The target was the head-tail connector protein from Thauera.

Target sequence: MSPSLTDLKAFLRVTHDDDDALLTRLMGSALREALAWMDDARLPAVPGPAVEVDLPEDVVQGAFLLVQADYDGDPAKREGYRKAACSLLRPYSKVL

Starting nanobody, numbered sequentially along the chain: QVQLQESGGGLVQAGGSLRLSCAASERTDSIKATGWFRQGPGKEREFAAAINSSGENTYYADSVKGRFTISRDNDKNTVYLQMNSLKPDDTAVYYCAASLDDYPYLVSYEFLYDYWGQGTQVTVSS

Folding the sequences together gives this model.
């Protein structure tokens, strides 16, 4: 699944365009955070020169939840969103 | 600060070829990937191709695979997109973008690109 700003907005139930720049920035941060947890050996192989690489749907959903944690603005819900994101990302995380 | 300048766009008949260039304002070791994105009329901007800083890893959208070739010339701080067998559906504004991150799994995602050019129009007539 290749996430778009449209997909992110649908996940967050945002129907306006006023926050597009903010959401774009938050999604970039969320993807970088998600990848910092991951072990490249557990992700699909990046094939040779002719293939678009798709992230697993769990990873995309995890990134969406990280955005939701920062965008929602309710501190009481933030920990819950982040825990849900962690649960989706754990199968791909570095083993320690 | 990196500035990106696209060139090489224009009008071409279907089946024809164009070569786009993306020149960076300065040599910088912080750029880890360069990509081309395109936005056709009434469509969302989509990934076309990307290349890492060494030039050894290239990535293509399925819609351009086998027709487009991305390459780089590090001496000129320039990335090229050779577009062959062009179709009317390839009509779009083509944007060059540069990322400070070397996450191969994310090279197709515009969210990771930190610097963007102004775009160059490619029009393919039937």
């Amino acid at each position: 699944m290749s996430p778009s700003l449209t997909d992110l907005k649908a996940f967050l139930r945002v129907t306006h365009d006023d926050d597009d720049a903010l959401l774009t920035r938050l999604m970039g941060s969320a993807l970088r955070e998600a990848l910092a947890w991951m072990d490249d050996a557990r992700l699909p192989a990046v094939p040779g020169p002719a293939v678009e690489v798709d992230l697993p749907e769990d990873v995309v959903q995890g990134a969406f939840l990280l955005v939701q944690a920062d965008y929602d603005g309710d501190p009481a819900k933030r920990e819950g969103y982040r825990k849900a994101a962690c649960s989706l990302l754990r199968p791909y995380s570095k083993v320690l | 600060q990196v500035q990106l300048q696209e060139s090489g766009g224009g009008l071409v008949q279907a089946g024809g070829s164009l070569r786009l260039s993306c020149a960076a304002s300065e040599r910088t070791d912080s750029i880890k990937a360069t990509g081309w994105f395109r936005q056709g009329p009434g469509k969302e901007r989509e990934f076309a191709a990307a290349i890492n800083s060494s030039g050894e890893n290239t990535y293509y959208a399925d819609s351009v695979k086998g027709r487009f070739t991305i390459s780089r010339d590090n001496d000129k701080n320039t990335v090229y997109l050779q577009m062959n067998s062009l179709k009317p559906d390839d009509t779009a504004v083509y944007y060059c973008a540069a990322s400070l991150d070397d996450y191969p799994y994310l090279v197709s995602y515009e969210f990771l690109y930190d610097y963007w050019g102004q775009g160059t129009q490619v029009t393919v007539s039937s």

All structures and outcomes were computed rather than measured, with each effect judged by comparing predicted interfaces.

## Mutant 1: Y105F, F111L, D114E

The Y105F, F111L and D114E mutant, edited in the binder's CDR3 loop, was predicted to engage the target less strongly than its parent, the starting design. Neither could be placed reliably on the target, so contacts offered no explanation.

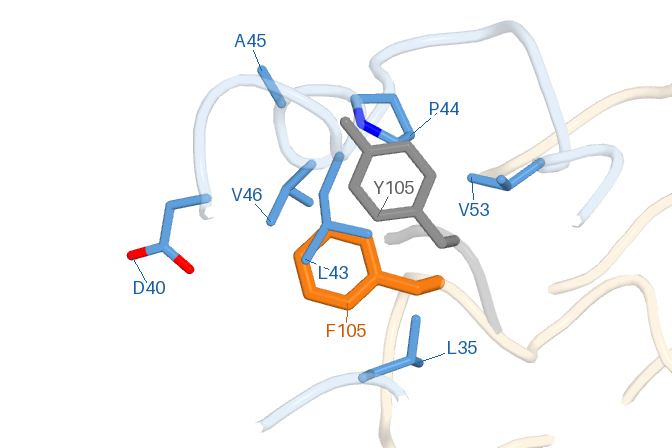
Y105F near target L43, A45 and V53, with the old side chain gray, the new one orange and target residues blue. Here and below, any dashes link polar atoms that lie close in one sampled model; a bond that most other predictions lack is treated as absent in the text.

## Mutant 2: S108Y, L112I

Introducing S108Y and L112I into CDR3 left predicted affinity about the same. Adding a ring and shifting a side-chain branch still gave no dependable binding geometry, and the parent was kept.

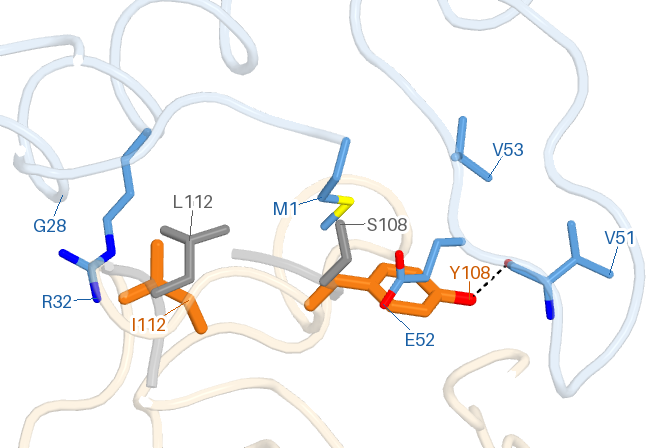
S108Y and L112I near target R32, E52 and V53.

## Mutant 3: Y105L

For Y105L, the computed outcome was roughly flat. With either the aromatic ring or the smaller leucine at this CDR3 position, the complex remained uncertain, and the edit was dropped.

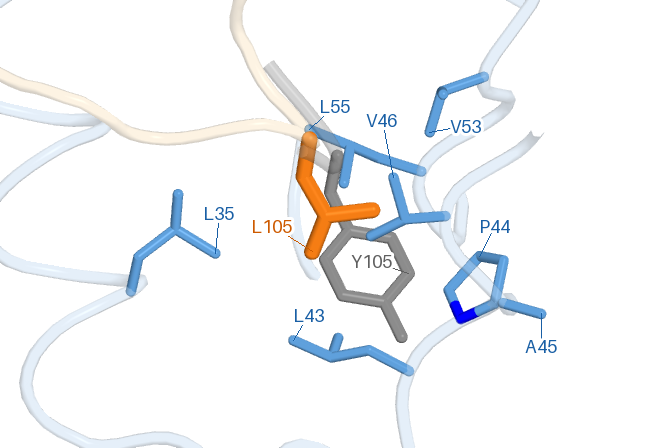
Y105L near target L43, A45 and V53.

## Mutant 4: F111H

The F111H mutant was predicted to bind less strongly than the parent. Histidine made this CDR3 side chain more polar, but without a trustworthy model the decline could not be traced to a contact.

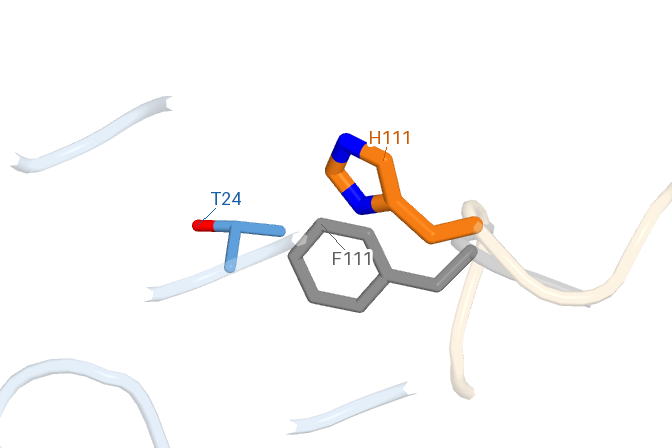
F111H near target T24, with the old binder laid onto the new pose.

## Mutant 5: T58W

Introducing T58W into CDR2 raised predicted affinity greatly, and this mutant became the parent. The binder now had a well-defined placement, although W58 only grazed target A50, too little to explain the gain.

In CDR3, binder F111 lay against target S4, L5, T24, M27 and L31, while Y109 rested on target S2, P3 and L55. Binder L112 covered target L31, R32 and L35.

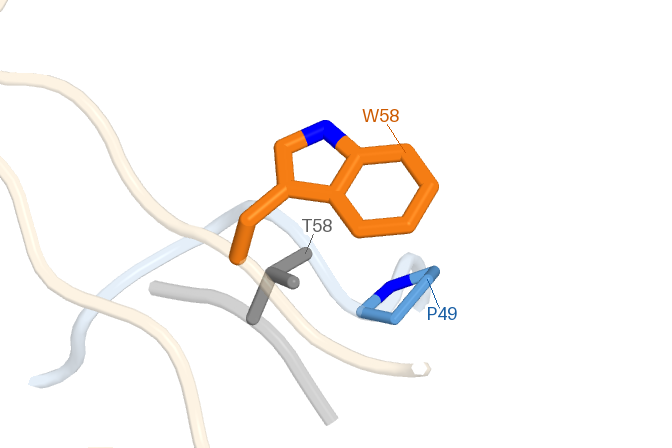
T58W near target P49.

## Mutant 6: Y103I, Y109K, F111W

For Y103I, Y109K and F111W together, the computed outcome was strongly negative. The complex became uncertain again. In the parent, Y103 had leaned on target L35, and Y109 had hydrogen-bonded to the backbone of target L55. Three CDR3 aromatics changed at once, so no single edit could be blamed.

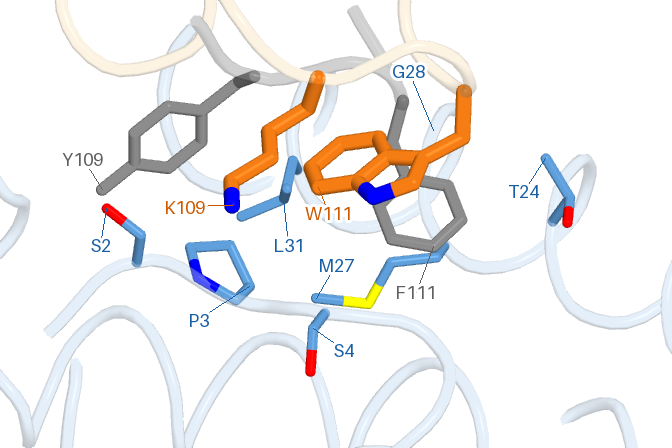
F111W and Y109K near target P3, M27 and L31.

## Mutant 7: F111E

The F111E mutant was predicted to engage the target far less strongly than the parent. It had no reliable placement. The phenylalanine had covered a largely nonpolar patch including target L5, M27 and L31, where a carboxylate would probably lose water without finding a compensating partner.

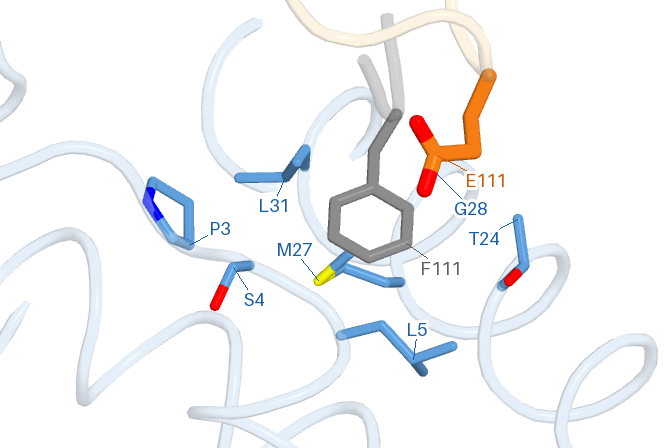
F111E near target L5, M27 and L31.

## Mutant 8: S108E, Y109I, F111P

Introducing S108E, Y109I and F111P lowered predicted affinity sharply. No dependable complex remained. Binder S108 had hydrogen-bonded to target E52, which a glutamate might repel. The other edits removed two packing rings, and proline also lacked a backbone NH, so several causes were plausible.

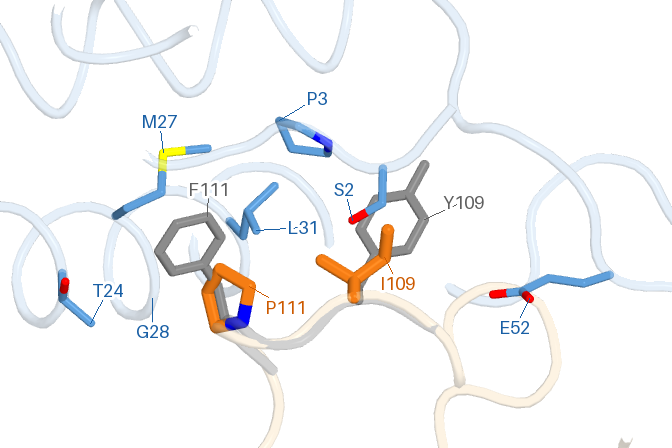
F111P and Y109I laid onto the parent's pose, near target P3, M27 and L31.

## Mutant 9: D101R, Y103G, L112V

For D101R, Y103G and L112V in CDR3, the computed effect was a large loss. The binder's placement was again unresolved. D101 had formed a salt bridge with target R32, so arginine could have turned attraction into repulsion. The other edits shrank side chains that had covered target L35.

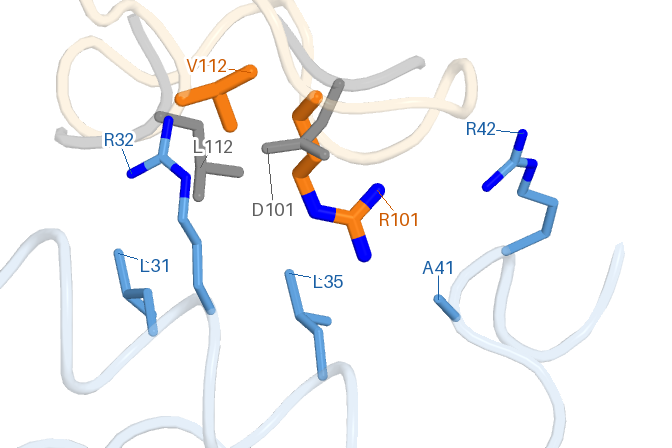
D101R and L112V laid onto the parent's pose, near target L31, R32 and L35.

## Mutant 10: S99I, S108H, E110F

The S99I, S108H and E110F mutant was predicted to bind more strongly, and it became the parent. Where S108 had hydrogen-bonded to target E52, H108 lay against that residue and hydrogen-bonded to target D54 and, through its backbone, S2. F110 reached target T24, whereas E110 had lacked a lasting partner. I99 gave up serine's faint contact with target R32.

Elsewhere, binder framework residue E44 gained a hydrogen bond to target S4, and Y105 settled against target A45. The added CDR3 rings plausibly helped, but neither was tested alone.

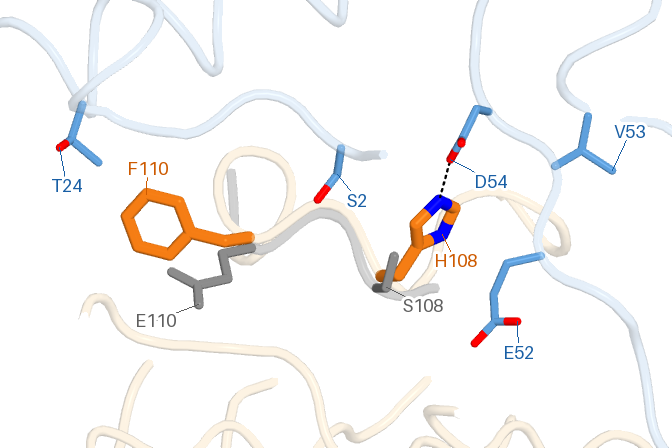
S108H and E110F near target T24, E52 and D54.

## Mutant 11: F111N, L112I, D114G

Introducing F111N, L112I and D114G cut predicted affinity steeply. The binder no longer docked reliably. The edits put a small amide in place of the ring on target L5, M27 and L31, reshaped the side chain on target L35, and removed D114's salt bridge to target R32. The ring's loss was a likely contributor, given F111E.

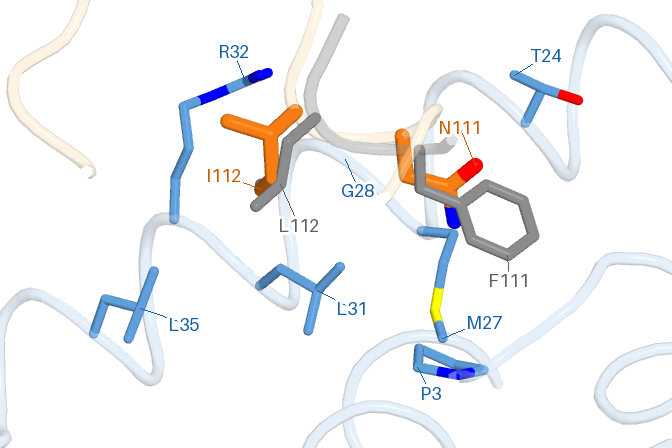
F111N and L112I near target M27, L31 and L35.

## Mutant 12: Y109M

For Y109M, the computed outcome was negative. Methionine still touched target P3 and L55 but lost tyrosine's contact with S2 and its hydrogen bond to the L55 backbone. Binder H108 also lost its bonds to target S2 and D54, and F110 left target T24, suggesting that tyrosine had braced this stretch of CDR3.

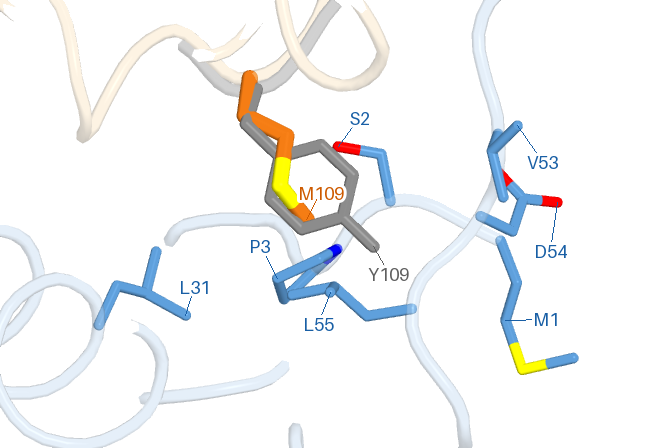
Y109M near target S2, P3 and L55.

## Mutant 13: N57Q, D114N

The N57Q and D114N mutant was predicted to engage the target more strongly, and both edits were carried forward. In CDR2, the longer Q57 kept asparagine's hydrogen bond to the target V46 backbone and added packing on A45 and A50. Binder Y59 gained contact with target V51, Y105 bonded to the V46 backbone, and D102's backbone bonded to target R42.

Binder Y103 left target A41, and the salt bridges from D114 and D101 to target R32 both disappeared, so these were evidently dispensable here.

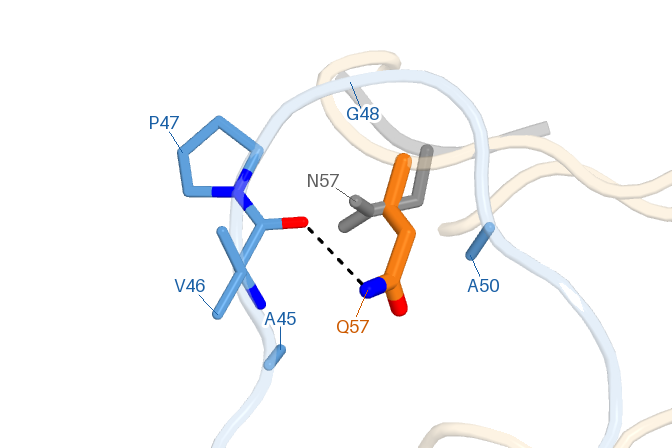
N57Q near target A45, V46 and A50.

## Mutant 14: Q57Y, L106D, Y109N

Introducing Q57Y, L106D and Y109N lowered predicted affinity greatly. The binder shifted, and Y57 rested on target G48 without glutamine's bond to V46. L106 had covered target L35 and L55, whereas D106 bonded to target S2 and sat near the like charge of E52. N109 merely brushed target P3 and L31.

Binder E56 and W58 also lost their backbone bonds to target G48. New contacts, including a restored bridge from D101 to target R32, apparently could not compensate.

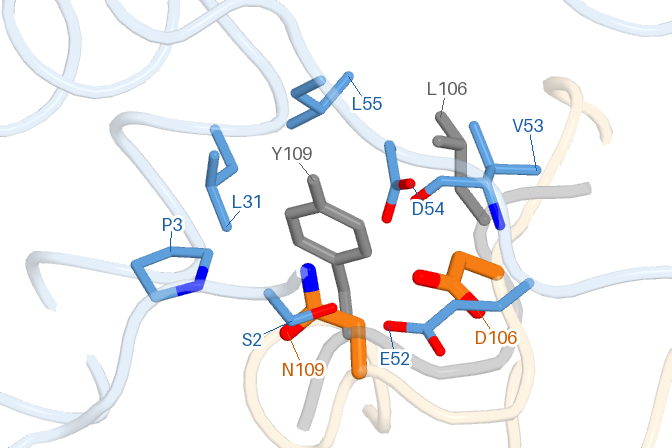
Y109N and L106D near target P3, E52 and L55.

## Mutant 15: Q57N

For the reversion Q57N, the computed outcome was unfavorable. Asparagine held none of glutamine's contacts with target A45, V46 and A50, and binder D102 and Y103 lost theirs with target R42. Because N114 stayed, this isolated a benefit of glutamine. Asparagine had reached target V46 in an earlier parent, so the extra methylene probably added packing and made that bond easier to maintain.

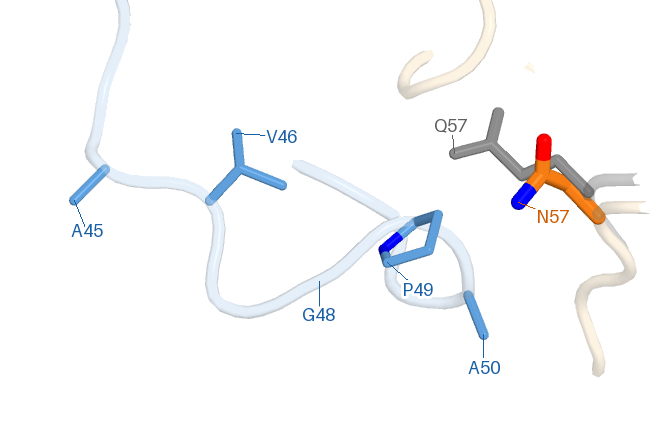
Q57N near target A45, V46 and A50.

## Mutant 16: Y109T

The Y109T mutant was predicted to bind far less strongly than the parent. Threonine just grazed target L31 and lost tyrosine's contacts with S2, P3 and L55. In CDR2, W58 lost its backbone bond to target G48, and Y59 left target V51. A hydroxyl on so short a side chain seemingly could not substitute for tyrosine's.

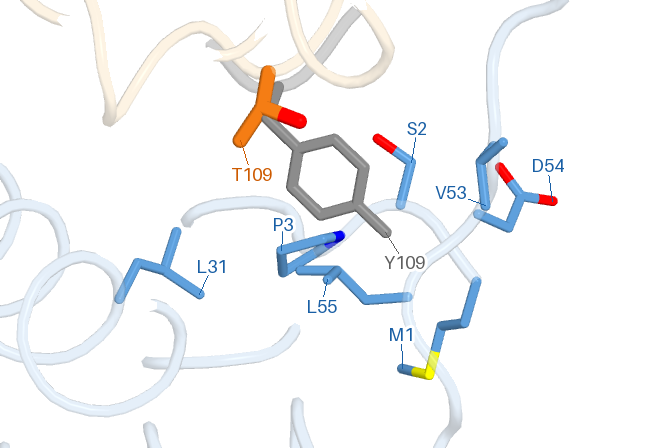
Y109T near target P3, L31 and L55.

## Mutant 17: Y59W, Y109W

Introducing Y59W and Y109W caused a large drop in predicted affinity. W109 kept tyrosine's packing and added target L31, but lost the hydrogen bond to the L55 backbone. W59 retained target A50 but not V51, and binder Q57 lost its bond to target V46. The larger rings may have fitted poorly, though their effects could not be separated.

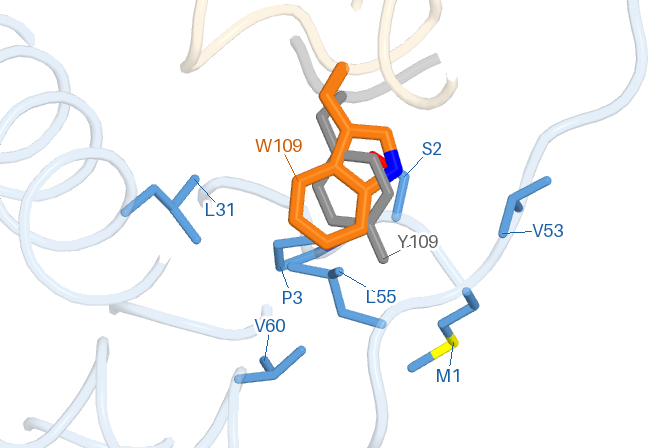
Y109W near target P3, L31 and L55.

## What the predictions favored

The best design was mutant 13, predicted to bind far better than the start. It carried N57Q, T58W, S99I, S108H, E110F and D114N.

Final sequence: QVQLQESGGGLVQAGGSLRLSCAASERTDSIKATGWFRQGPGKEREFAAAINSSGEQWYYADSVKGRFTISRDNDKNTVYLQMNSLKPDDTAVYYCAAILDDYPYLVHYFFLYNYWGQGTQVTVSS

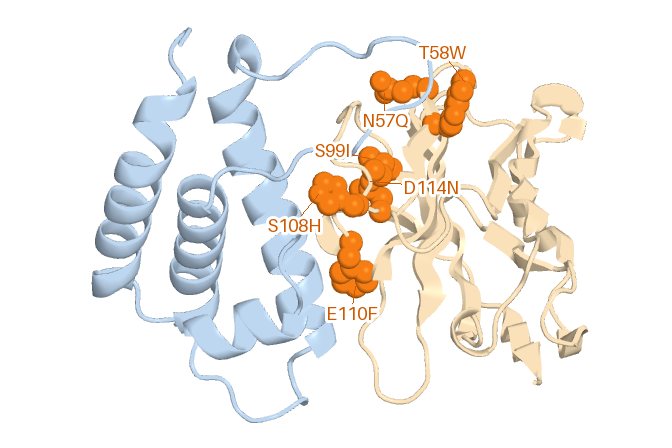
The final complex, with the target pale blue, the binder pale orange and side chains differing from the start as orange spheres.

On the target's helices, the predictions favored nonpolar cover from CDR3: phenylalanine at binder position 111 over target L5, M27 and L31, with Y103, L106 and L112 around target L35. At binder position 109 they favored tyrosine, which both packed against target P3 and bonded to the L55 backbone. H108 and F110 extended this surface, though they only arrived as part of a group.

Along the target loop from R42 to V53, the models favored backbone hydrogen bonds supported by packing. Binder Q57 and Y105 bonded to target V46, while W58 paired its backbone with target G48 and A50. Tryptophan at 58 and glutamine at 57 each had support from a single edit.

The predictions argued against polar or charged replacements for binder F111, giving up the tyrosine at 109, and shortening Q57. Salt bridges to target R32 appeared optional, and restoring one never made up for lost packing and hydrogen bonds.